Q: How does an antibody hold a largely helical surface where aromatic and aliphatic side chains lie among charged ones? It has to cover the greasy patches without burying charges that lack partners. The target here is a DUF2508 family protein from Paenibacillus.

Target: MKRLWHGAKKWGQWWNRKERERQEAIELDRLLLVQEIQKAHKEWVTAQLRFEYVMEKEQIDYAVFALEAAEKRFEMLLKQAKGMQITQAEVCAGRSMEGSS

Starting antibody Fv: VH: EVQLLESGGGLVQPGGSLRLSCAASGFTFSTYTMSWVRQAPGKGLEWVSSINRNSVIIYYADSVKGRFTISRDNSKNTLYLQMNSLRAEDTAVYYCARFTGRLDFSPDDQAVWGQGTTVTVSS VL: QAVLTQPASLSASPGASASLTCTLRSGISVLVKVIYWYQQKPGSPPQYLLRYELDFYKQQGSGVPSRFSGSKDASANAGILLISGLQSEDEADYYCMIHHRLIFVFGGGTKLTVL

Computed backbone of the complex, before any changes:
Amino acid sequence: MKRLWHGAKKWGQWWNRKERERQEAIELDRLLLVQEIQKAHKEWVTAQLRFEYVMEKEQIDYAVFALEAAEKRFEMLLKQAKGMQITQAEVCAGRSMEGSS
Amino acid sequence: EVQLLESGGGLVQPGGSLRLSCAASGFTFSTYTMSWVRQAPGKGLEWVSSINRNSVIIYYADSVKGRFTISRDNSKNTLYLQMNSLRAEDTAVYYCARFTGRLDFSPDDQAVWGQGTTVTVSS
Amino acid sequence: QAVLTQPASLSASPGASASLTCTLRSGISVLVKVIYWYQQKPGSPPQYLLRYELDFYKQQGSGVPSRFSGSKDASANAGILLISGLQSEDEADYYCMIHHRLIFVFGGGTKLTVL
Repeated sequence: MKRLWHGAKKWGQWWNRKERERQEAIELDRLLLVQEIQKAHKEWVTAQLRFEYVMEKEQIDYAVFALEAAEKRFEMLLKQAKGMQITQAEVCAGRSMEGSS
Repeated sequence: EVQLLESGGGLVQPGGSLRLSCAASGFTFSTYTMSWVRQAPGKGLEWVSSINRNSVIIYYADSVKGRFTISRDNSKNTLYLQMNSLRAEDTAVYYCARFTGRLDFSPDDQAVWGQGTTVTVSS
Repeated sequence: QAVLTQPASLSASPGASASLTCTLRSGISVLVKVIYWYQQKPGSPPQYLLRYELDFYKQQGSGVPSRFSGSKDASANAGILLISGLQSEDEADYYCMIHHRLIFVFGGGTKLTVL
């Protein structure tokens, strides 16, 4: 009984540590994804702005391709967030860019 | 007090031509993409053409390509639509519109419509 | 296949809510599109109501009552215009619009009747 109890206690401590590490990894993955989504949205907005300021016809194809790539990356990350059940409120945390007038 | 005012509409025979104008005021016209949108009687809105601030990027709906030419004169704050080879199906109210502007988070960048000018193509 | 699909008509009672949908064609994700909404009354030009991309990237048009709001239904691939507390003056045609592949695309419009 005591030896089985000591072995079960060591297994229980090991399981608690592994579970804690797993939860910490999940929290980090969610944080990194939110950061990547915010970055991708900013890049997408920047690509739209650059498209509006194209100076030469030769630049049009590059600007279009860059805009489409930024849009697709942003879409991909939003789909990953949905798969991780990350809410829009979590994605928007720490950003206050909404204008009203 | 952003304003867009269209003019140049009228009655024209099939195969004829018209030139529409849109006078802009209350904003820096030379920094915005401008568009023409039309609405046939009893029908929905149809995008016709857009031109970016320096006339480098110009697009047309397939229904008007080769017949219509969009242009702008930034020194006069004026947008134009030259319509050639007009057809009965071109009969519509034509609106001048500003749909886009800066994509930074400025609250002043909202869509603006003109009052419209009527084009009737009829024999 | 239309790029944007709106129901042709919708009826609702005064004081109720109306939910107007704007469904994007398969292959175009609503998640990354800014959905613009316009109101048009008979004999008048369209009027800008609002745009919606995300909750932190939305804009109410100047003078547009707060009972008008935008959202998205990702499972239906649709933009939503919600009008709460319906009034008789809300009877109008409603159009959605997106900027897609360098051009602007309108939905076919929804005629809202308030009875």

A: All structures here are models, and all effects on binding are predictions from scoring them, not measurements. Binder residues are marked HC or LC for the heavy or light chain, and unmarked residues are the target's. Numbering is sequential along each chain.

Q: What does HC L103→T / LC L31→D / LC F56→A do? HC L103 rests on V45, LC L31 on K79, and LC F56 on C92 and R95.

A: It is predicted to be neutral, so the parent, meaning the best design so far, stays. The threonine makes only glancing contacts and the alanine keeps just C92, but a salt bridge from the aspartate to K82 may offset the lost packing.

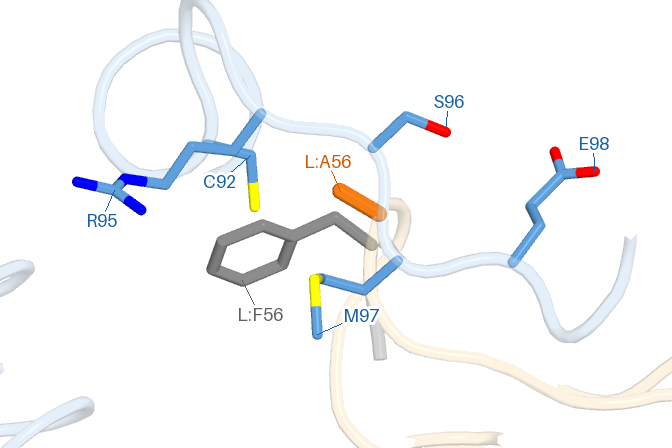
LC F56→A near C92 and R95, with the old side chain gray, the new one orange and target residues blue. In every panel, a dashed line is a polar contact in that particular model; a bond that most other predictions lack is treated as absent in the text.

Q: And HC Y59→A / HC R102→P / LC D55→S? The tyrosine grazes I60, the arginine grazes E52 and Y53, and the aspartate meets Q88 through packing and a backbone hydrogen bond.

A: The calculation has no preference. Proline settles against W44 and Q48, while alanine has no steady partner and serine only brushes Q88 and C92. Gains and losses plausibly cancel.

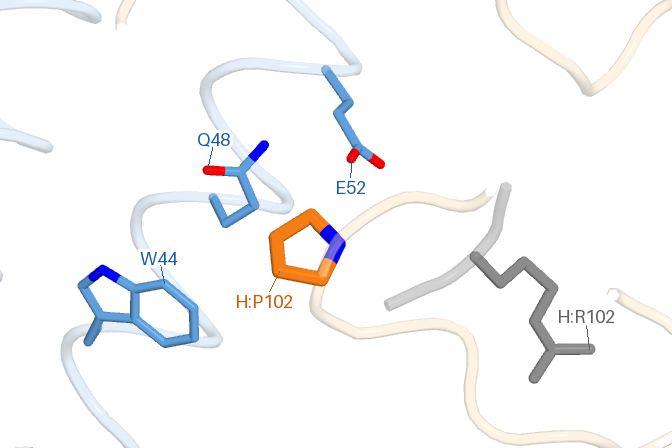
HC R102→P beside W44, Q48 and E52, with the old binder overlaid on the new pose.

Q: What about HC R102→N / HC P107→H, replacing that same arginine and a proline with no lasting contact?

A: This variant is also predicted to be neutral. Asparagine skims V45 and L49, and histidine finds no partner, suggesting that neither position contributes much here.

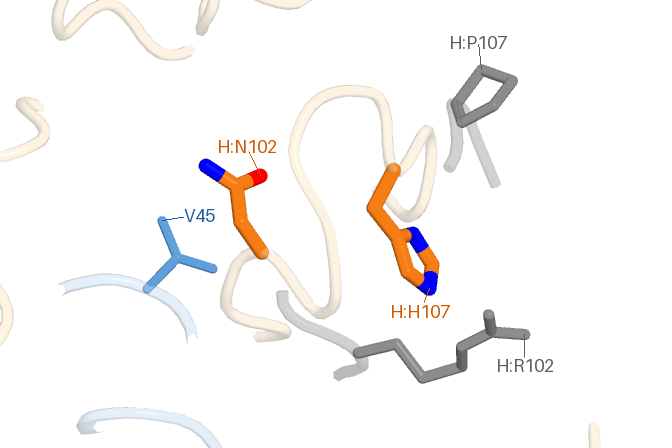
HC R102→N / HC P107→H with V45, the old binder overlaid on the new pose.

Q: HC N54 hydrogen-bonds to the V54 backbone, and HC L103 touches V45. How does HC N54→L / HC L103→H fare?

A: It comes out level with the parent. The new leucine lies against M55, histidine just reaches L49, and HC N52 gains a bond to the F51 backbone, perhaps compensating for the one lost.

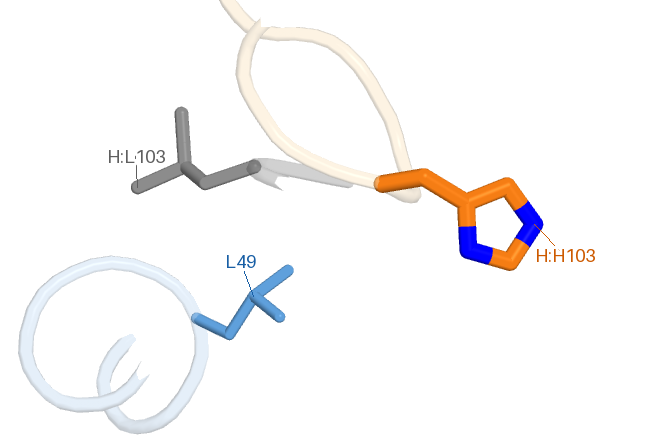
HC L103→H near L49, with the old binder overlaid on the new pose.

Q: HC R53 lies against Y53, and LC E53 hydrogen-bonds to H41. What happens with HC R53→W / LC E53→L?

A: The pair is predicted to be beneficial and becomes the parent. Tryptophan spans Y53 and M55, leucine meets W44, and backbone hydrogen bonds link HC T31 to Y53 and HC L103 to H41. Nonpolar side chains probably suit these patches better than charges, which are costly to strip of water, though neither mutation can be credited alone.

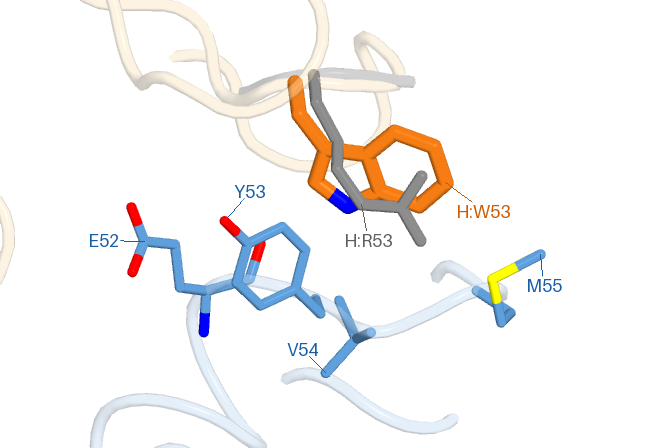
HC R53→W beside E52, Y53, V54 and M55.

Q: From there, what of HC W53→R / HC G101→A / HC L103→P? The tryptophan covers Y53 and M55, and the glycine backbone bonds to Q48. The leucine contacts W44, V45 and Q48, with backbone bonds to H41 and Q48.

A: The calculation disfavors it. Arginine contacts E52 and Y53 but leaves M55, both bonds to Q48 disappear, and HC T31 and HC N52 lose theirs. Proline preserves the leucine's packing, so the cost may lie in those other losses.

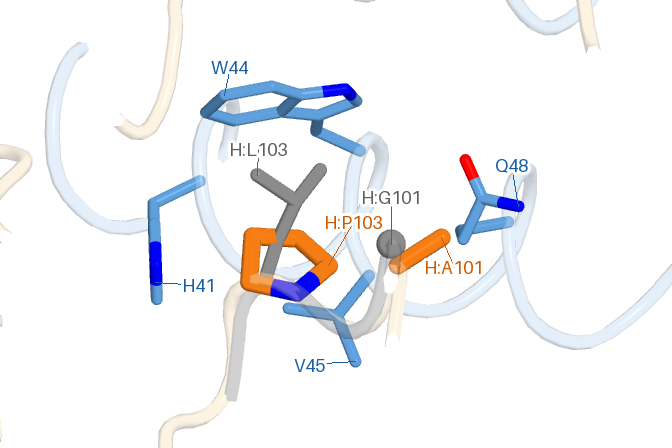
HC G101→A / HC L103→P with H41, W44, V45 and Q48.

Q: How about HC W53→M / HC V56→E / LC L54→T? Besides that tryptophan, it replaces a valine against E56, K57 and I60 and a leucine against F74 and Q88.

A: It is predicted to be strongly deleterious. Methionine retains only Y53, the other two hardly engage, and HC T31 and HC N52 again lose their bonds. Thinner nonpolar packing at three sites is a likely cause, possibly worsened by a negative charge near E56.

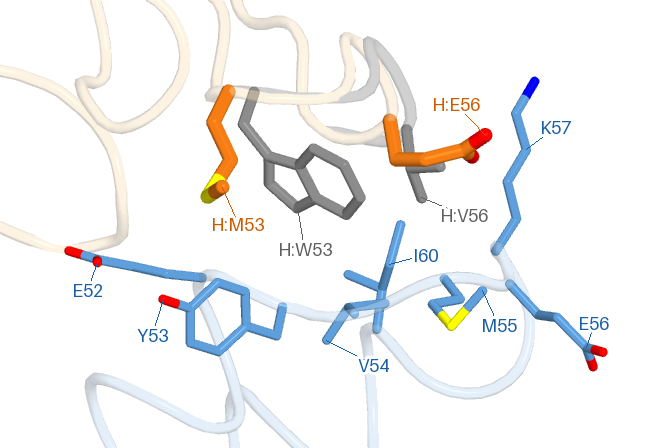
HC W53→M / HC V56→E with target residues E52 through K57 and I60.

Q: And HC L103→I / LC L53→M? The first leucine has those backbone bonds to H41 and Q48, and the second sits on W44.

A: This one is disfavored. Methionine adds F74, but isoleucine sits over V45, Q48 and L49 without W44 or either bond. Its branching near the backbone may fit the loop poorly.

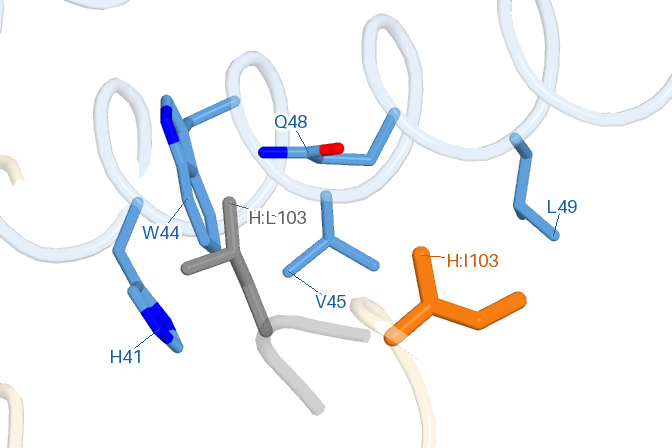
HC L103→I among H41, W44, V45, Q48 and L49.

Q: What does HC G101→L / LC V32→N / LC H100→R do? The glycine bonds to Q48, the valine touches E71, F74 and E75, and the histidine has no regular partner.

A: The calculation favors it, and all three mutations carry forward. Asparagine hydrogen-bonds to E75 and the E71 backbone, while neighboring LC L31 gains E75 and L78. The new leucine makes only faint contact and the arginine nothing steady, so a hydrogen-bond donor at this acidic patch is the likeliest explanation, although no variant isolates it.

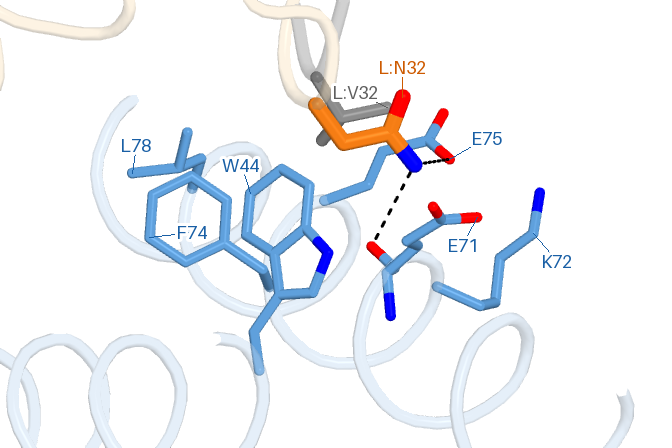
LC V32→N with W44, E71, K72, F74, E75 and L78.

Q: HC N52 and HC N54 bond to the backbones of E52 and V54, and LC L53 now touches W44 and F74. What about HC N52→F / HC N54→W / LC L53→I?

A: It is heavily disfavored. The model cannot place this binder reliably, so no contacts explain the result. Possibly two large rings do not fit where the asparagines approach the target backbone.

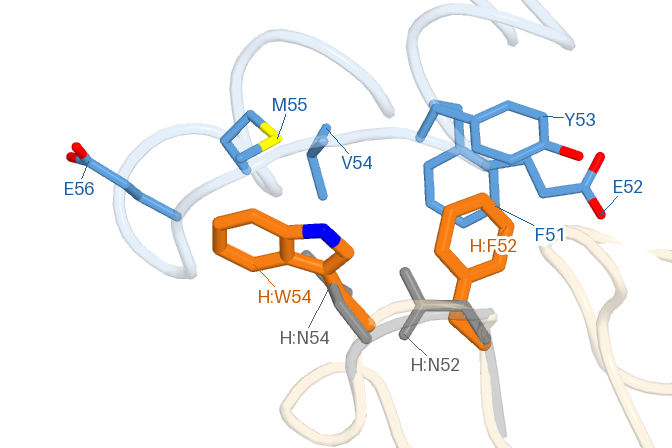
HC N52→F / HC N54→W near F51 through E56, with the variant overlaid on the parent's pose.

Q: And LC L54→T / LC D55→H? The leucine contacts L78 and Q88, and the aspartate has its backbone bond to Q88.

A: The predicted effect is neutral. Threonine touches F74 and Q88, and histidine lies along Q88 and A89 without the bond, which suggests a tolerant spot.

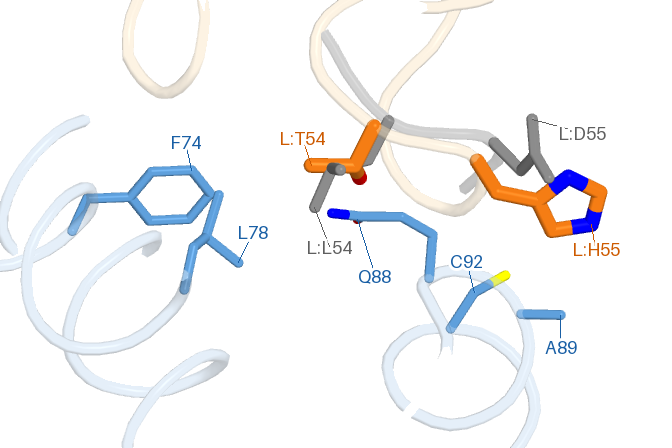
LC L54→T / LC D55→H with F74, L78, Q88, A89 and C92.

Q: What of LC D55→S / LC Y57→F, changing that aspartate and a tyrosine resting on H41 and R95?

A: Again the calculation is indifferent. Serine keeps the backbone bond and adds another to Q88. Phenylalanine holds the tyrosine's contacts, so the ring's hydroxyl seems dispensable.

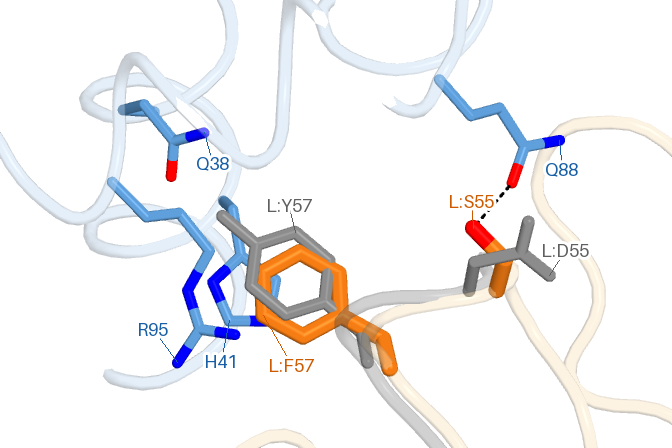
LC D55→S / LC Y57→F with Q38, H41, Q88 and R95.

Q: How does HC T33→N / LC L53→W / LC F56→Q fare? The threonine bonds to E52, the leucine meets W44 and F74, and the phenylalanine covers C92 and R95.

A: The predicted effect is strongly deleterious. Asparagine keeps the E52 bond and tryptophan adds H41, but glutamine loses R95, and the bonds from HC L103 to H41 and LC S29 to E75 vanish. The bulky tryptophan may displace its neighbors.

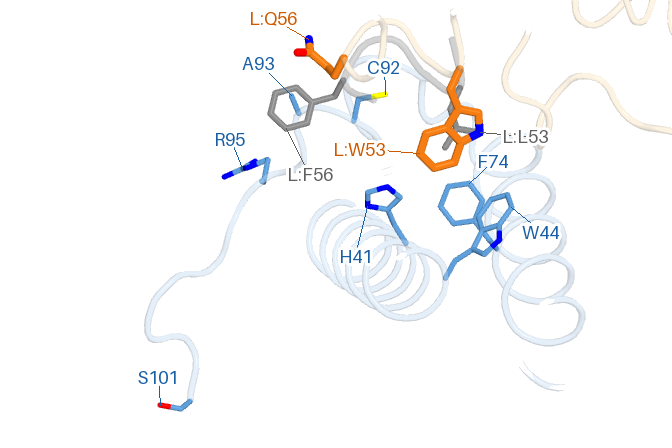
LC L53→W / LC F56→Q with H41, W44, F74, C92 and R95.

Q: And HC W53→R / LC L31→D? The tryptophan spans Y53 and M55, and the leucine lies across E75, L78 and K79.

A: That pair is predicted to be deleterious. Arginine holds only Y53, and aspartate merely brushes L78. The same aspartate appears in a neutral variant, where it pairs with K82; here, lost packing at both sites seems to go uncompensated.

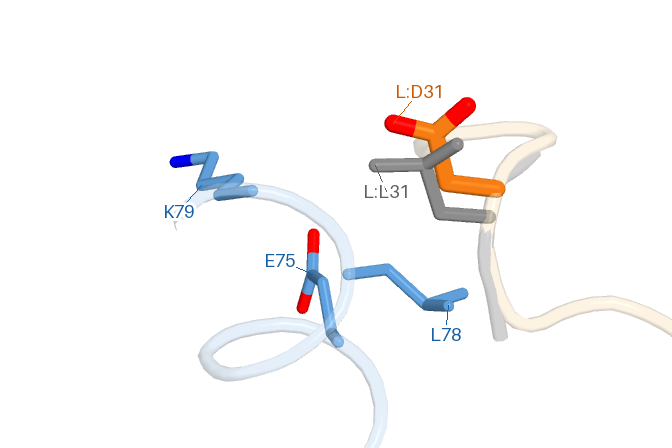
LC L31→D beside E75, L78 and K79.

Q: What about HC L103→I / LC L53→F? The first leucine touches W44, V45 and Q48 and bonds to H41, and the second contacts W44 and F74.

A: The calculation disfavors it. Phenylalanine keeps both aromatic partners, while isoleucine retains the H41 bond but loses Q48. Both variants with this isoleucine fall behind, hinting at a shape mismatch, but both also change LC L53.

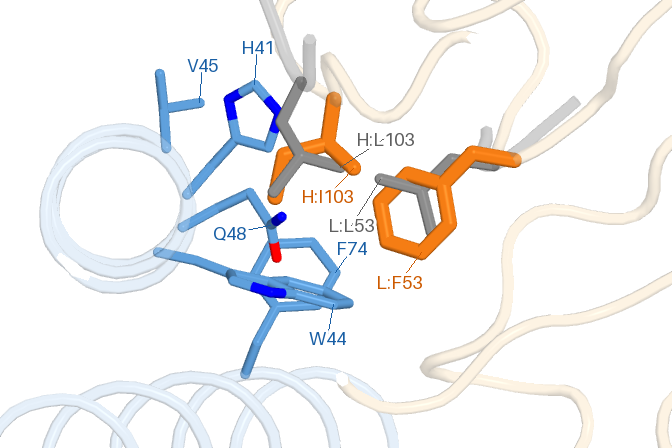
HC L103→I / LC L53→F with H41, W44, V45, Q48 and F74.

Q: HC T31 has a backbone bond to Y53, and LC F56 has one to R95 while covering C92 and R95. What does HC T31→V / LC F56→H do?

A: It is predicted to be neutral. Histidine still touches C92, and both bonds survive, probably because backbone bonds need no particular side chain here.

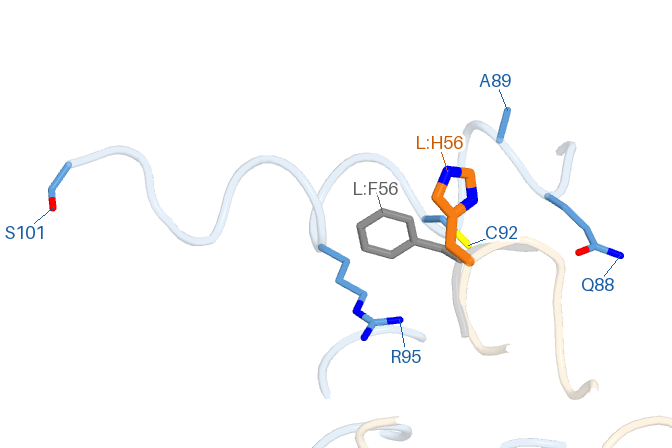
LC F56→H with Q88, A89, C92 and R95.

Q: And LC L31→Y / LC F56→A, replacing the leucine on E75, L78 and K79 along with that phenylalanine?

A: This variant is favored and becomes the parent. Tyrosine meets the same three residues, and alanine fits against V91 and C92, keeping the R95 backbone bond. LC Y57 gains F74, though the bonds from LC N32 to E75 and LC Y52 to Q88 go. A broad ring may cover the helix better, but the contacts do not clearly explain the gain.

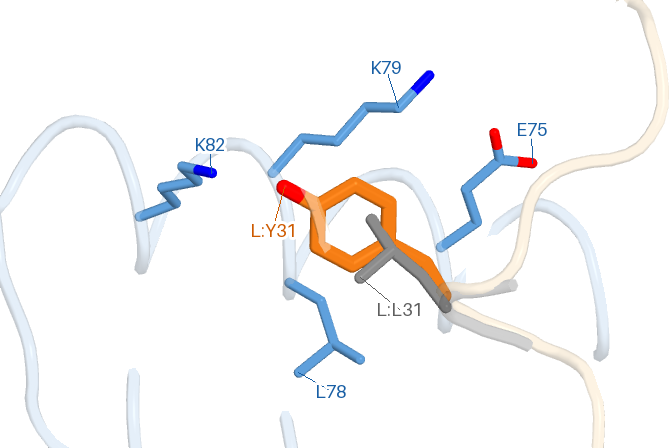
LC L31→Y beside E75, L78, K79 and K82.

Q: What happens with HC N54→Y / LC Y57→W? The asparagine bonds to the V54 backbone, and the tyrosine touches H41, F74 and R95.

A: The prediction is neutral, so the parent stays. Tryptophan additionally reaches I37, Q38 and V91 and bonds to H41, and the new tyrosine covers Y53 and M55. However, HC W53 loses M55 and HC T31 its bond, so the new contacts may simply replace old ones.

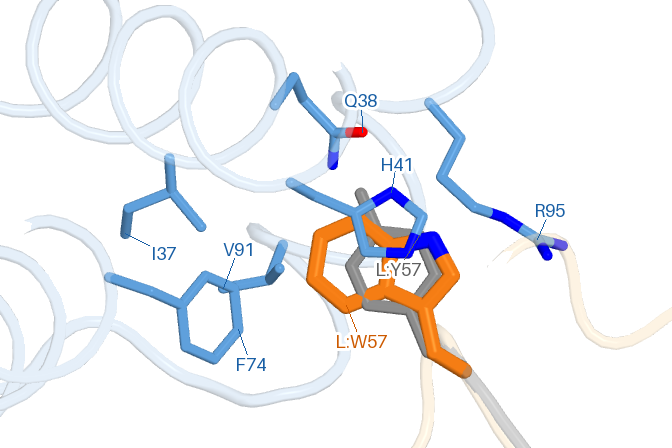
LC Y57→W with I37, Q38, H41, F74, V91 and R95.

Q: Which design ranks highest overall?

A: The one carrying HC R53→W / HC G101→L / LC L31→Y / LC V32→N / LC E53→L / LC F56→A / LC H100→R. Its predicted binding is far better than the start's, and its interface is modelled with confidence.

Sequence: VH: EVQLLESGGGLVQPGGSLRLSCAASGFTFSTYTMSWVRQAPGKGLEWVSSINWNSVIIYYADSVKGRFTISRDNSKNTLYLQMNSLRAEDTAVYYCARFTLRLDFSPDDQAVWGQGTTVTVSS VL: QAVLTQPASLSASPGASASLTCTLRSGISVYNKVIYWYQQKPGSPPQYLLRYLLDAYKQQGSGVPSRFSGSKDASANAGILLISGLQSEDEADYYCMIHRRLIFVFGGGTKLTVL

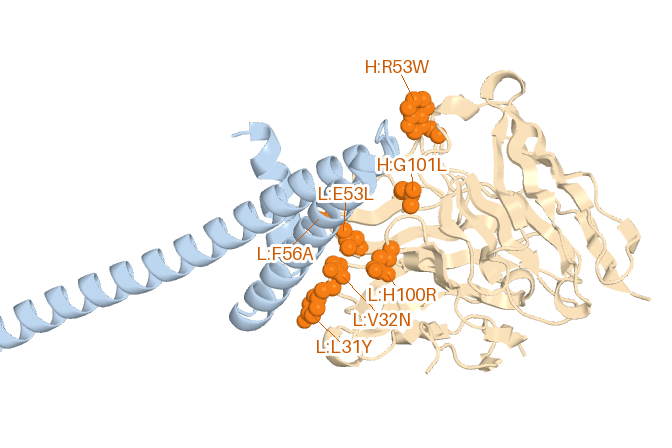
The whole final complex, with the target pale blue, the binder pale orange and side chains that differ from the start as orange spheres.

Q: So what does this target want from a binder?

A: The predictions favor well-fitted nonpolar cover: HC W53 over Y53 and M55, HC V56 and HC I57 around I60, HC L103 on W44 and V45, LC L53 against W44 and F74, and LC Y31 across L78 and its charged neighbors. An aromatic ring at LC 57 meets H41 and R95.

Polar partners complete the modelled site. HC N52 and HC N54 bond to the target backbone, LC N32 sits by E71 and E75, and LC R100 and LC R101 form salt bridges with E68 in the final model. LC 55 and LC 56 accept several side chains.

Because mutations come in groups, the cautions are inferences. The calculation disfavors variants that remove HC W53, put a charge at HC 56, place isoleucine or proline at HC 103, replace LC L53, or swap both HC N52 and HC N54 for large rings.